Target, a putative HTH transcriptional regulator from Pseudomonadota: MGGNPLGAIKGIVDQYVVAFMNAGIAQEDAIFLGIRDSDRSIVGVQLQPQDCDELRRIVTERLHQIVPPIAPTSYRIELHPVSNGFAPIDDLFVVEVRVPSVRRTLLFATGGQEVYVKTDAGKRKLSAIELQQELIQRLGIDPVL

Starting design, a 93-residue minibinder: DSLRDILRRRVREFLRREAGDLEVEMTISPAVVLNDDDDSGSTHYVVIVTVFSDDRERVRRFFERLERFLERLADELGIDRSRLNLIHDRKPR

Structure prediction before any mutation:
């Protein structure tokens, strides 16, 4: 299949996690690799054991750079075996990165100091003025500070 | 009700009717599914169902019924079938 699955998640995982955490809701969100967008197919991604270890390292390294810091136990990386109905297919997985809900009202940013919020279409990076507007709105709603 | 809440309710009703004494765990959430192009994602609803049973054939038939139910549910709710996905797994008891 086209792009490298490790490369795909490396480029964007922190942006989506920041966006999910900034939503400020009591619900978990997730990123999936291995579902074909054009139909219902669970096609999976081919990951040998060293690829699985590398995936976990890449995600962990990117998420470690998020500010404010997030605990490593606040997110989960799950590899769901793709099966033929009776047994898992060797080295074929659906990758899930799941971010549990957080109770903080502070805005999170990537290691590159970018702030994202969740939208119906996915994520959106806030401009400088949008960031100010968002902070003003949050301070007006029962702020913890 | 949000679309997720409707989906969660309808799937719970299906599980209550169809699982019998099977031990079942279910989650459903909106999720971003990354495309082959790796620069973009699209929003899906992903249903994850795990059944704990040693009866492989019963579980296989159960997942077939669940798959058909989700197809009908997507049609009923006007959701593109490709945006409502099922990940299922059987684990030993």
């Amino acid at each position: 299949m086209g792009g490298n699955p490790l490369g795909a998640i490396k480029g964007i995982v922190d942006q989506y996690v920041v966006a999910f955490m900034n939503a400020g809701i009591a619900q978990e969100d997730a990123i999936f690799l291995g579902i074909r967008d054009s139909d219902r197919s669970i096609v999976g991604v081919q990951l040998q054991p060293q690829d699985c270890d590398e995936l976990r390292r890449i995600v962990t390294e990117r998420l470690h750079q998020i500010v404010p810091p997030i605990a490593p136990t606040s997110y989960r990386i799950e590899l769901h075996p793709v099966s033929n109905g009776f047994a898992p297919i060797d080295d074929l997985f659906v990758v899930e990165v799941r971010v549990p809900s957080v109770r903080r009202t502070l805005l999170f940013a990537t290691g590159g100091q970018e702030v994202y919020v969740k939208t119906d279409a996915g994520k959106r990076k806030l401009s400088a003025i949008e960031l100010q507007q968002e902070l003003i709105q949050r301070l007006g709603i029962d702020p913890v500070l | 009700d949000s679309l997720r809440d409707i989906l969660r309710r309808r799937v719970r009703e299906f599980l209550r009717r169809e699982a019998g004494d099977l031990e079942v765990e279910m989650t459903i959430s909106p999720a971003v599914v990354l495309n082959d192009d790796d620069d973009s994602g699209s929003t899906h609803y992903v249903v994850i169902v795990t059944v704990f049973s040693d009866d492989r054939e019963r579980v296989r038939r159960f997942f077939e019924r669940l798959e058909r139910f989700l197809e009908r549910l997507a049609d009923e709710l006007g959701i593109d079938r490709s945006r409502l996905n099922l990940i299922h797994d059987r684990k030993p008891r």

The site lies along an exposed edge of the target's β-sheet. In the starting design, the binder's first strand pairs with that edge, V32 and L34 making backbone hydrogen bonds to target A30 and F32 while their side chains reach a nonpolar patch that includes target I12, Y16 and F20. The binder's other strands cover target F32, I35 and H80, and its second helix passes target R40 and F86.

All structures and outcomes here are computed, not measured. Each round alters the parent sequence, the best design up to that point, and is judged against it.

## Round 1: R90Y

It would seem from the prediction that R90Y leaves affinity where it was. The arginine, on the binder's third strand, has no stable partner, whereas tyrosine rests against target F86. Aromatic rings suit each other, but this pairing brings no evident gain, and the parent sequence stays.

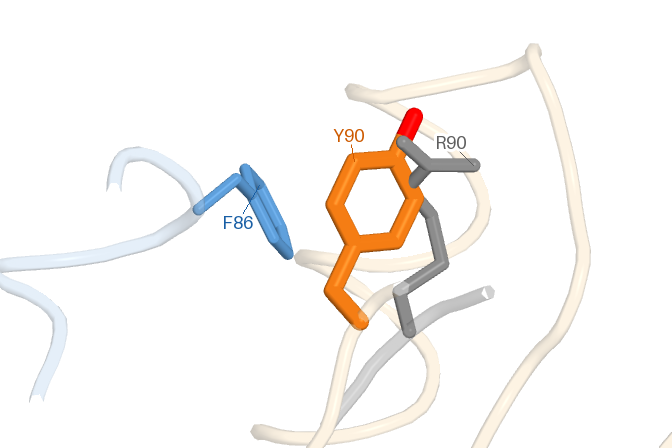
R90Y beside target F86, with the old side chain gray, the new one orange and target residues blue. Dashes in these pictures mark polar contacts in a single prediction; some don't hold up in repeat predictions, and the text doesn't count them.

## Round 2: I48V, E57N, L70F

Predicted binding, given I48V, E57N and L70F, stays level. Valine, one carbon shorter, keeps the second strand on target F32 but no longer reaches target H80. Neither new helix residue engages the target. Hydrogen bonds gained elsewhere may offset the salt bridges lost to target R40. None of the three is kept.

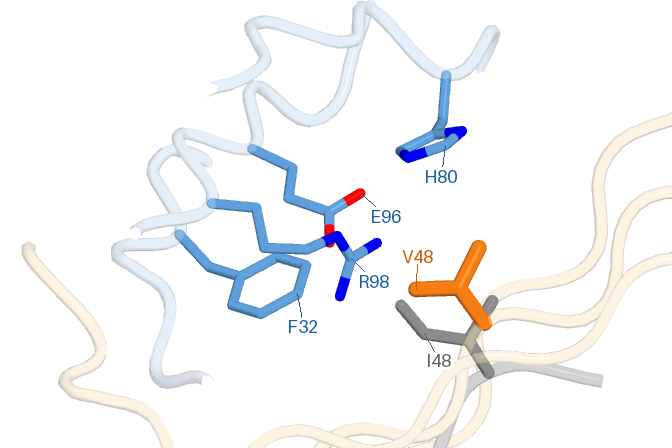
I48V with target F32, H80, E96 and R98.

## Round 3: P30N, E67D

The P30N/E67D variant is predicted to bind better. Proline, which has no backbone NH to donate, only grazes the target from the first strand; asparagine makes a backbone hydrogen bond with target E28. In the second helix, the shorter aspartate loses the salt bridge to target R40. Extended strand pairing is the likelier source of the gain, though neither substitution is tested alone. Both enter the parent sequence.

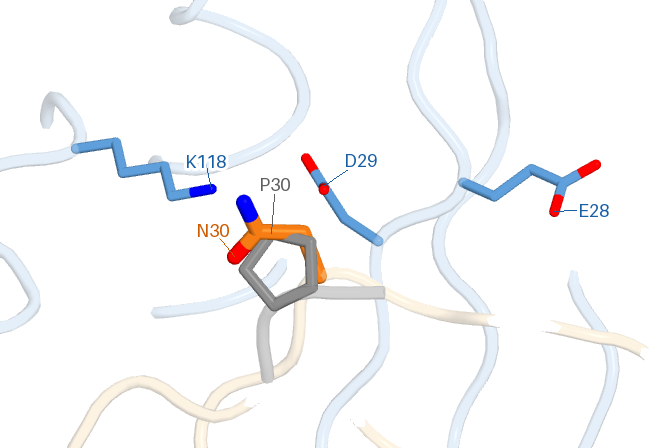
P30N with target E28, D29 and K118.

## Round 4: T43D

Given T43D, the model expects greatly improved binding. Threonine, on the second strand, hydrogen-bonds to the backbone of target D120; aspartate instead forms a salt bridge with target K118. Binder D67 also picks up target R40. The gain belongs to this single substitution and plausibly comes from setting a carboxylate beside the lysine's positive charge. T43D is carried forward.

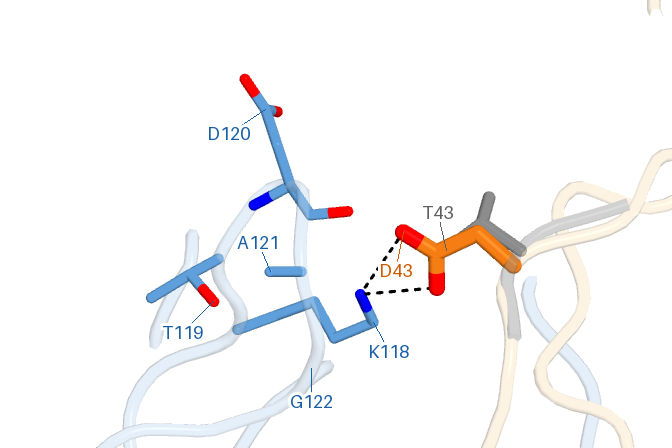
T43D with target K118, T119, D120 and A121.

## Round 5: R4T, L70Y

For the binder carrying R4T and L70Y, predicted association is disfavored relative to the parent sequence. From the first helix, R4 lies against target E28 and hydrogen-bonds to its backbone; threonine, probably too short, does neither. Y70 finds no partner, and the bridge from binder D67 to target R40 disappears. Either substitution could be responsible, and both are dropped.

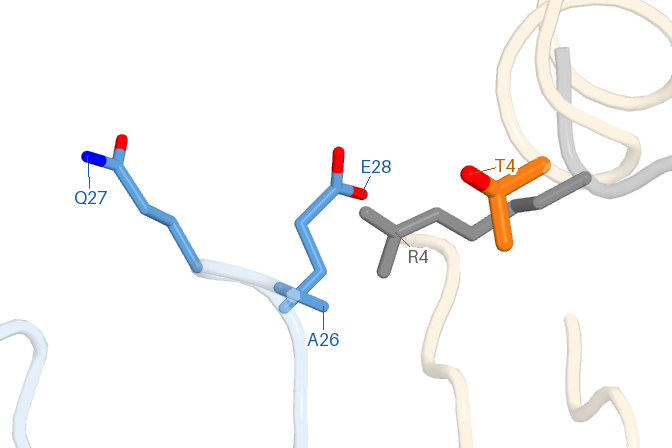
R4T with target A26, Q27 and E28.

## Round 6: R56L

R56L appears to leave computed affinity unchanged. Leucine cannot replace the hydrogen bond from this second-helix arginine to the backbone of target F86, and merely brushes that residue. The bond therefore seems dispensable. The parent sequence keeps R56.

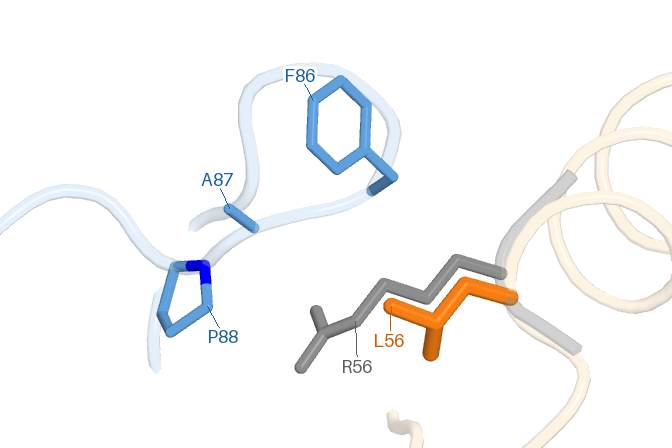
R56L with target F86, A87 and P88.

## Round 7: E57Y

With E57Y, modelled binding stays level. At this next helix position, glutamate and tyrosine alike only skim target F86. The ring buries little, and it is not adopted.

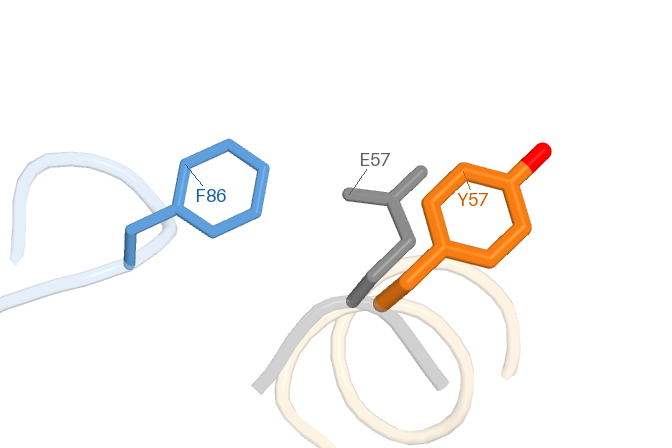
E57Y beside target F86.

## Round 8: R81N

The R81N variant probably binds about equally, by prediction. Both residues lie against target R40 from a binder loop, and the asparagine also hydrogen-bonds to it through its backbone. Removing a positive charge near another might be expected to help, but no benefit emerges, and R81 stays.

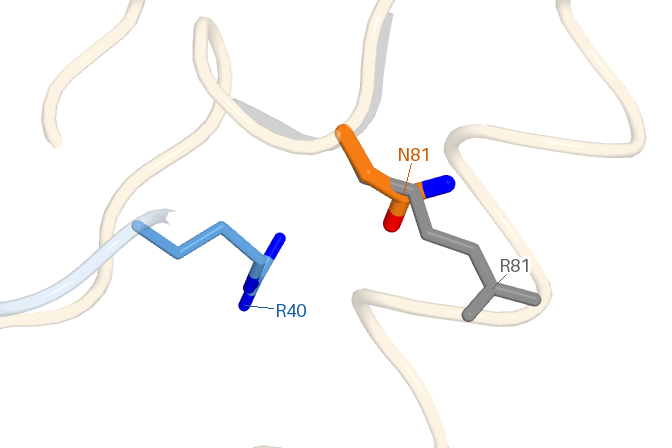
R81N beside target R40.

## Round 9: R56L, R60H, R83E, D89I

Given R56L, R60H, R83E and D89I, the model expects diminished binding. The two helix substitutions release target G85 and F86. In the loop, R83E replaces a salt bridge to target D37 with a like charge that makes no contact. I89 settles on target H80, but binder I48 and I87 lose their hold there. R56L is neutral alone, so the cost probably lies with the others or the combination. All four are discarded.

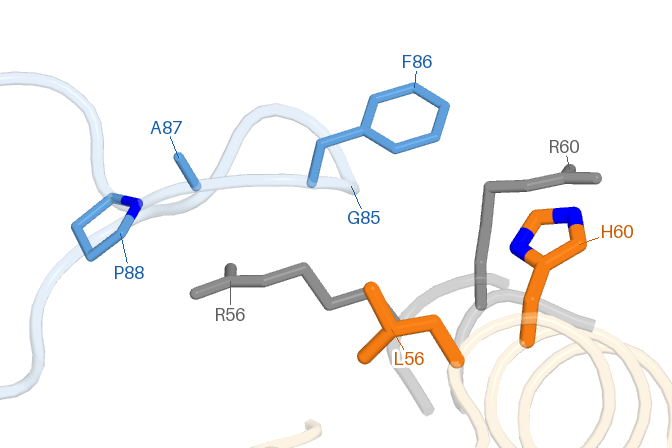
R60H and R56L with target G85, F86, A87 and P88.

## Round 10: S29Y, N30W

With S29Y and N30W, predicted association is weaker than for the parent sequence. Where serine makes only glancing contact, tyrosine spreads over target E28 to A30 and F32, and hydrogen-bonds to target E96 and R98. Tryptophan keeps the backbone bond to target E28 but loses the one to target A30. Two bulky neighbors may distort the pairing strand at a cost their contacts cannot repay. Neither is kept.

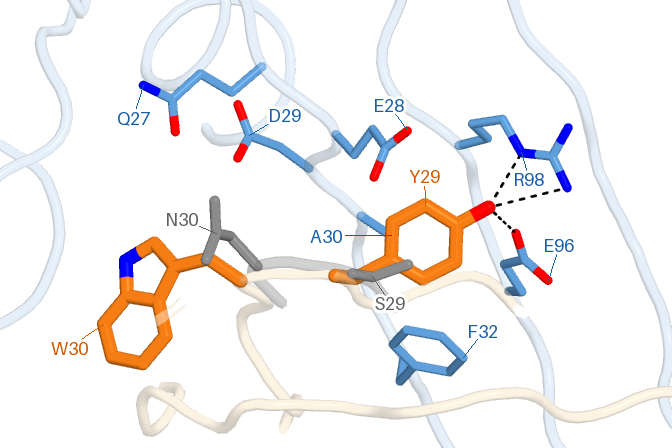
S29Y and N30W with target E28, A30, F32, E96 and R98.

## Round 11: L34I

It would seem that L34I leaves predicted affinity where it was. Isoleucine preserves the backbone pairing with target F32 and the packing on target I12, I31 and L33, giving up only target Y16. The patch apparently accepts either isomer. The parent sequence is unchanged.

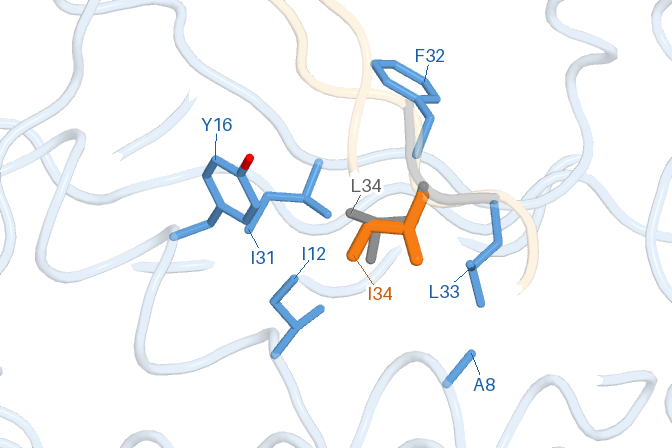
L34I with target I12, Y16, I31, F32 and L33.

## Round 12: R4Y, T27R, D37E

Computed binding, given R4Y, T27R and D37E, rises. On the first strand, threonine scarcely reaches target R98, whereas arginine lies along it and forms salt bridges with target E78 and E96. Those acids presumably offset the close approach of two positive charges. Y4 keeps the packing on target E28 without the hydrogen bond, and the loop residue E37 just grazes target G2. The bridges are the most visible change, but their share is not isolated. All three join the parent sequence.

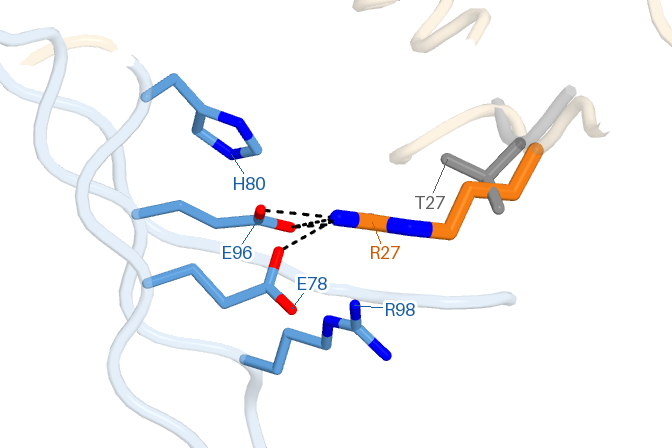
T27R with target E78, H80, E96 and R98.

## Round 13: D39L, R60Y

The D39L/R60Y variant is expected to bind about equally. On the second strand, leucine trades the aspartate's contact with target I12 for one with target A8. Tyrosine covers target G85 and F86, where arginine now only brushes the glycine. The added nonpolar surface yields no net gain and is not retained.

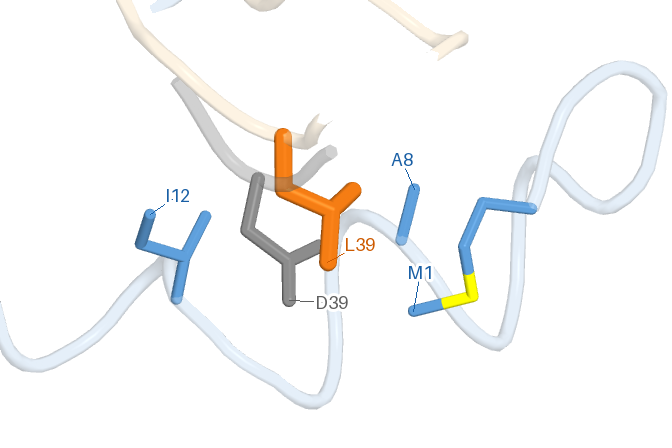
D39L with target M1, A8 and I12.

## Round 14: R27A, D36I

Given R27A and D36I, the model expects unaltered binding. Alanine gives up the bridges to target E78 and E96. Meanwhile, isoleucine turns a faint loop contact into packing on target G3 and V45, and binder I48 returns to target F32 and H80. Either these gains compensate, or R27 matters less than its contacts suggest. The parent sequence stands.

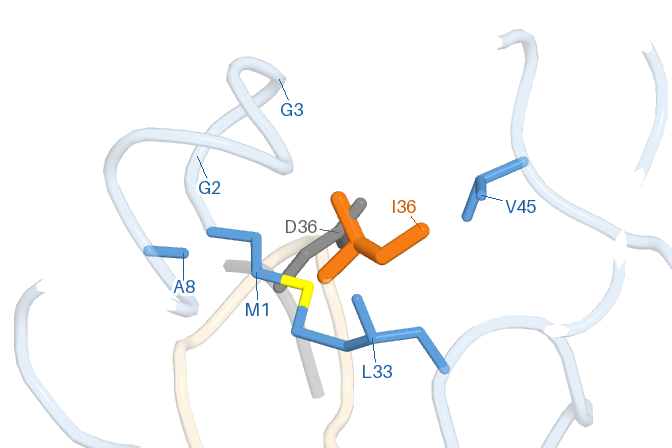
D36I with target G3, A8, L33 and V45.

## Round 15: D5S, E37Y

For the binder carrying D5S and E37Y, predicted association is on par with the parent sequence. Serine loses a slight first-helix contact with target Q27. Tyrosine lies across target G2, P5, A8 and L33, far more than glutamate reaches. The contacts do not explain why this brings no gain. Neither is adopted.

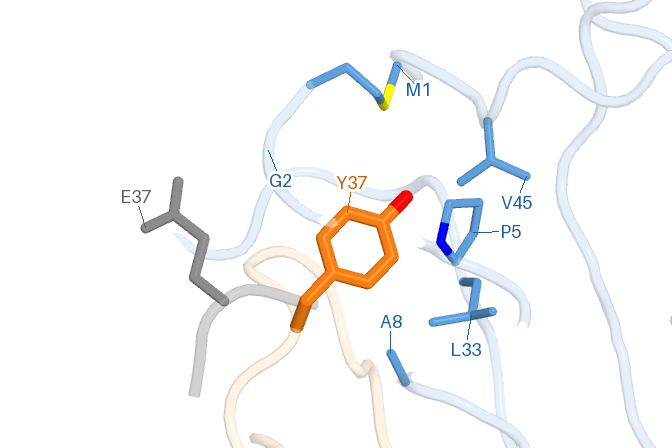
E37Y with target G2, P5, A8 and L33.

## Round 16: S2Q, Y4S, S29W, R60N

Together, S2Q, Y4S, S29W and R60N seem to lower modelled affinity. Q2 and S4 leave target Q27 and E28, while N60 hydrogen-bonds to the backbone of target G85. Tryptophan extends well beyond the serine's contact with target F32, reaching target E96 and R98, and binder R27 loses both salt bridges, perhaps crowded out. The set repeats two features of earlier setbacks, a small residue at 4 and an aromatic at 29, without separating them. It is discarded.

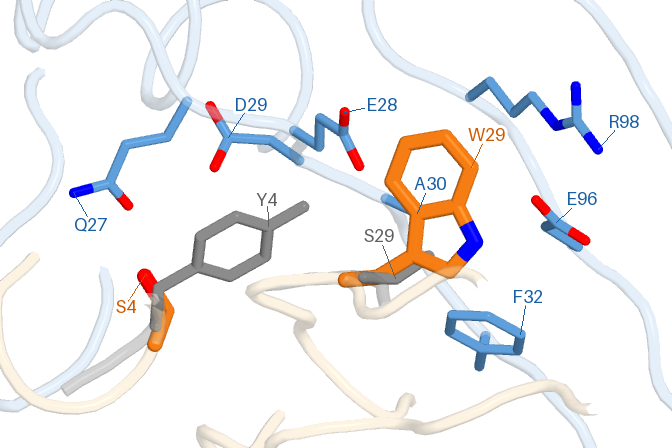
S29W and Y4S with target Q27, E28, F32, E96 and R98.

## Round 17: R81Q

Predicted binding, given R81Q, stays level. Glutamine rests on target R40 without the backbone hydrogen bond that arginine makes in this parent sequence, and binder Y4 slips off target E28. As with asparagine, the side chain at 81 seems to matter little, and R81 remains.

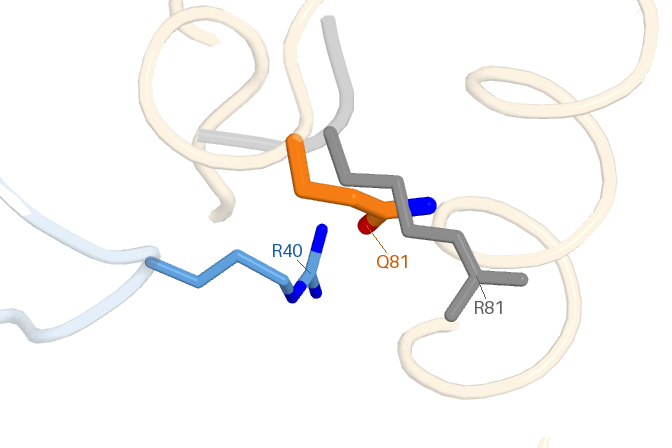
R81Q beside target R40.

## Round 18: I28V, L34I, R81P, L84V

The variant with I28V, L34I, R81P and L84V probably binds better, according to the model. V28 is still only lightly engaged, I34 matches the leucine's contacts, and P81 and V84 preserve backbone hydrogen bonds to target R40. The main changes lie elsewhere: binder N30 pairs with the backbone of target Q27 and N85 packs on target I35, although binder E71 loses its bridge to target R40. Strand-favoring β-branched residues and a loop-stiffening proline may settle the binding conformation, but no one substitution can be credited. All four are kept.

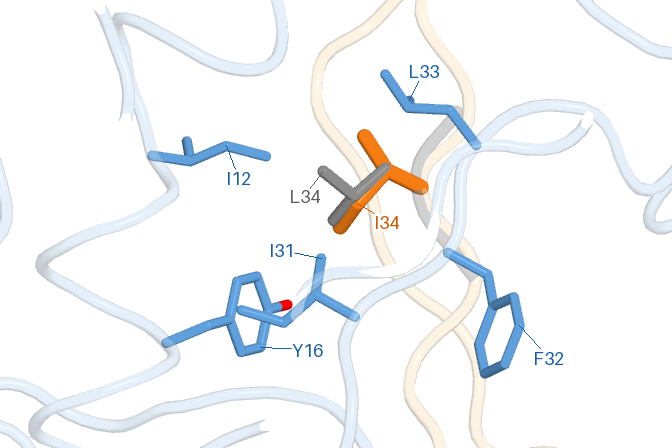
L34I with target I12, Y16, I31, F32 and L33.

## What the target asks of a binder

The best design carries R4Y, T27R, I28V, P30N, L34I, D37E, T43D, E67D, R81P and L84V, and is predicted, with a confidently modelled interface, to bind far better than the start.

Final sequence: DSLYDILRRRVREFLRREAGDLEVEMRVSNAVVINDEDDSGSDHYVVIVTVFSDDRERVRRFFERLDRFLERLADELGIDPSRVNLIHDRKPR

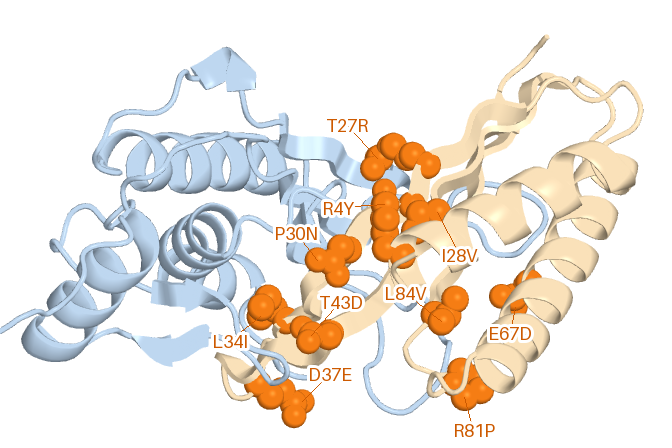
The final complex, with the target pale blue, the binder pale orange and side chains that differ from the start as orange spheres.

The predictions favor a binder strand that pairs with the target's edge from Q27 to F32, with asparagine rather than proline at binder position 30. Valine at 32 and leucine or isoleucine at 34 cover the patch around target I12 and Y16, while binder V46 and I87, never varied, give target F32 nonpolar partners.

Around this core, the best-supported choice is aspartate at binder 43, facing target K118. Arginine at 27, facing target E78 and E96, and a large side chain at 4 are favored less certainly. Binder positions 56, 57, 81 and 90 tolerate the changes tried, and extra packing on target F86 or the target's N-terminus brings no clear predicted gain.

The predictions caution against aromatics at binder 29, small residues at 4 and an acid at 83 near target D37, although each appears only alongside other substitutions.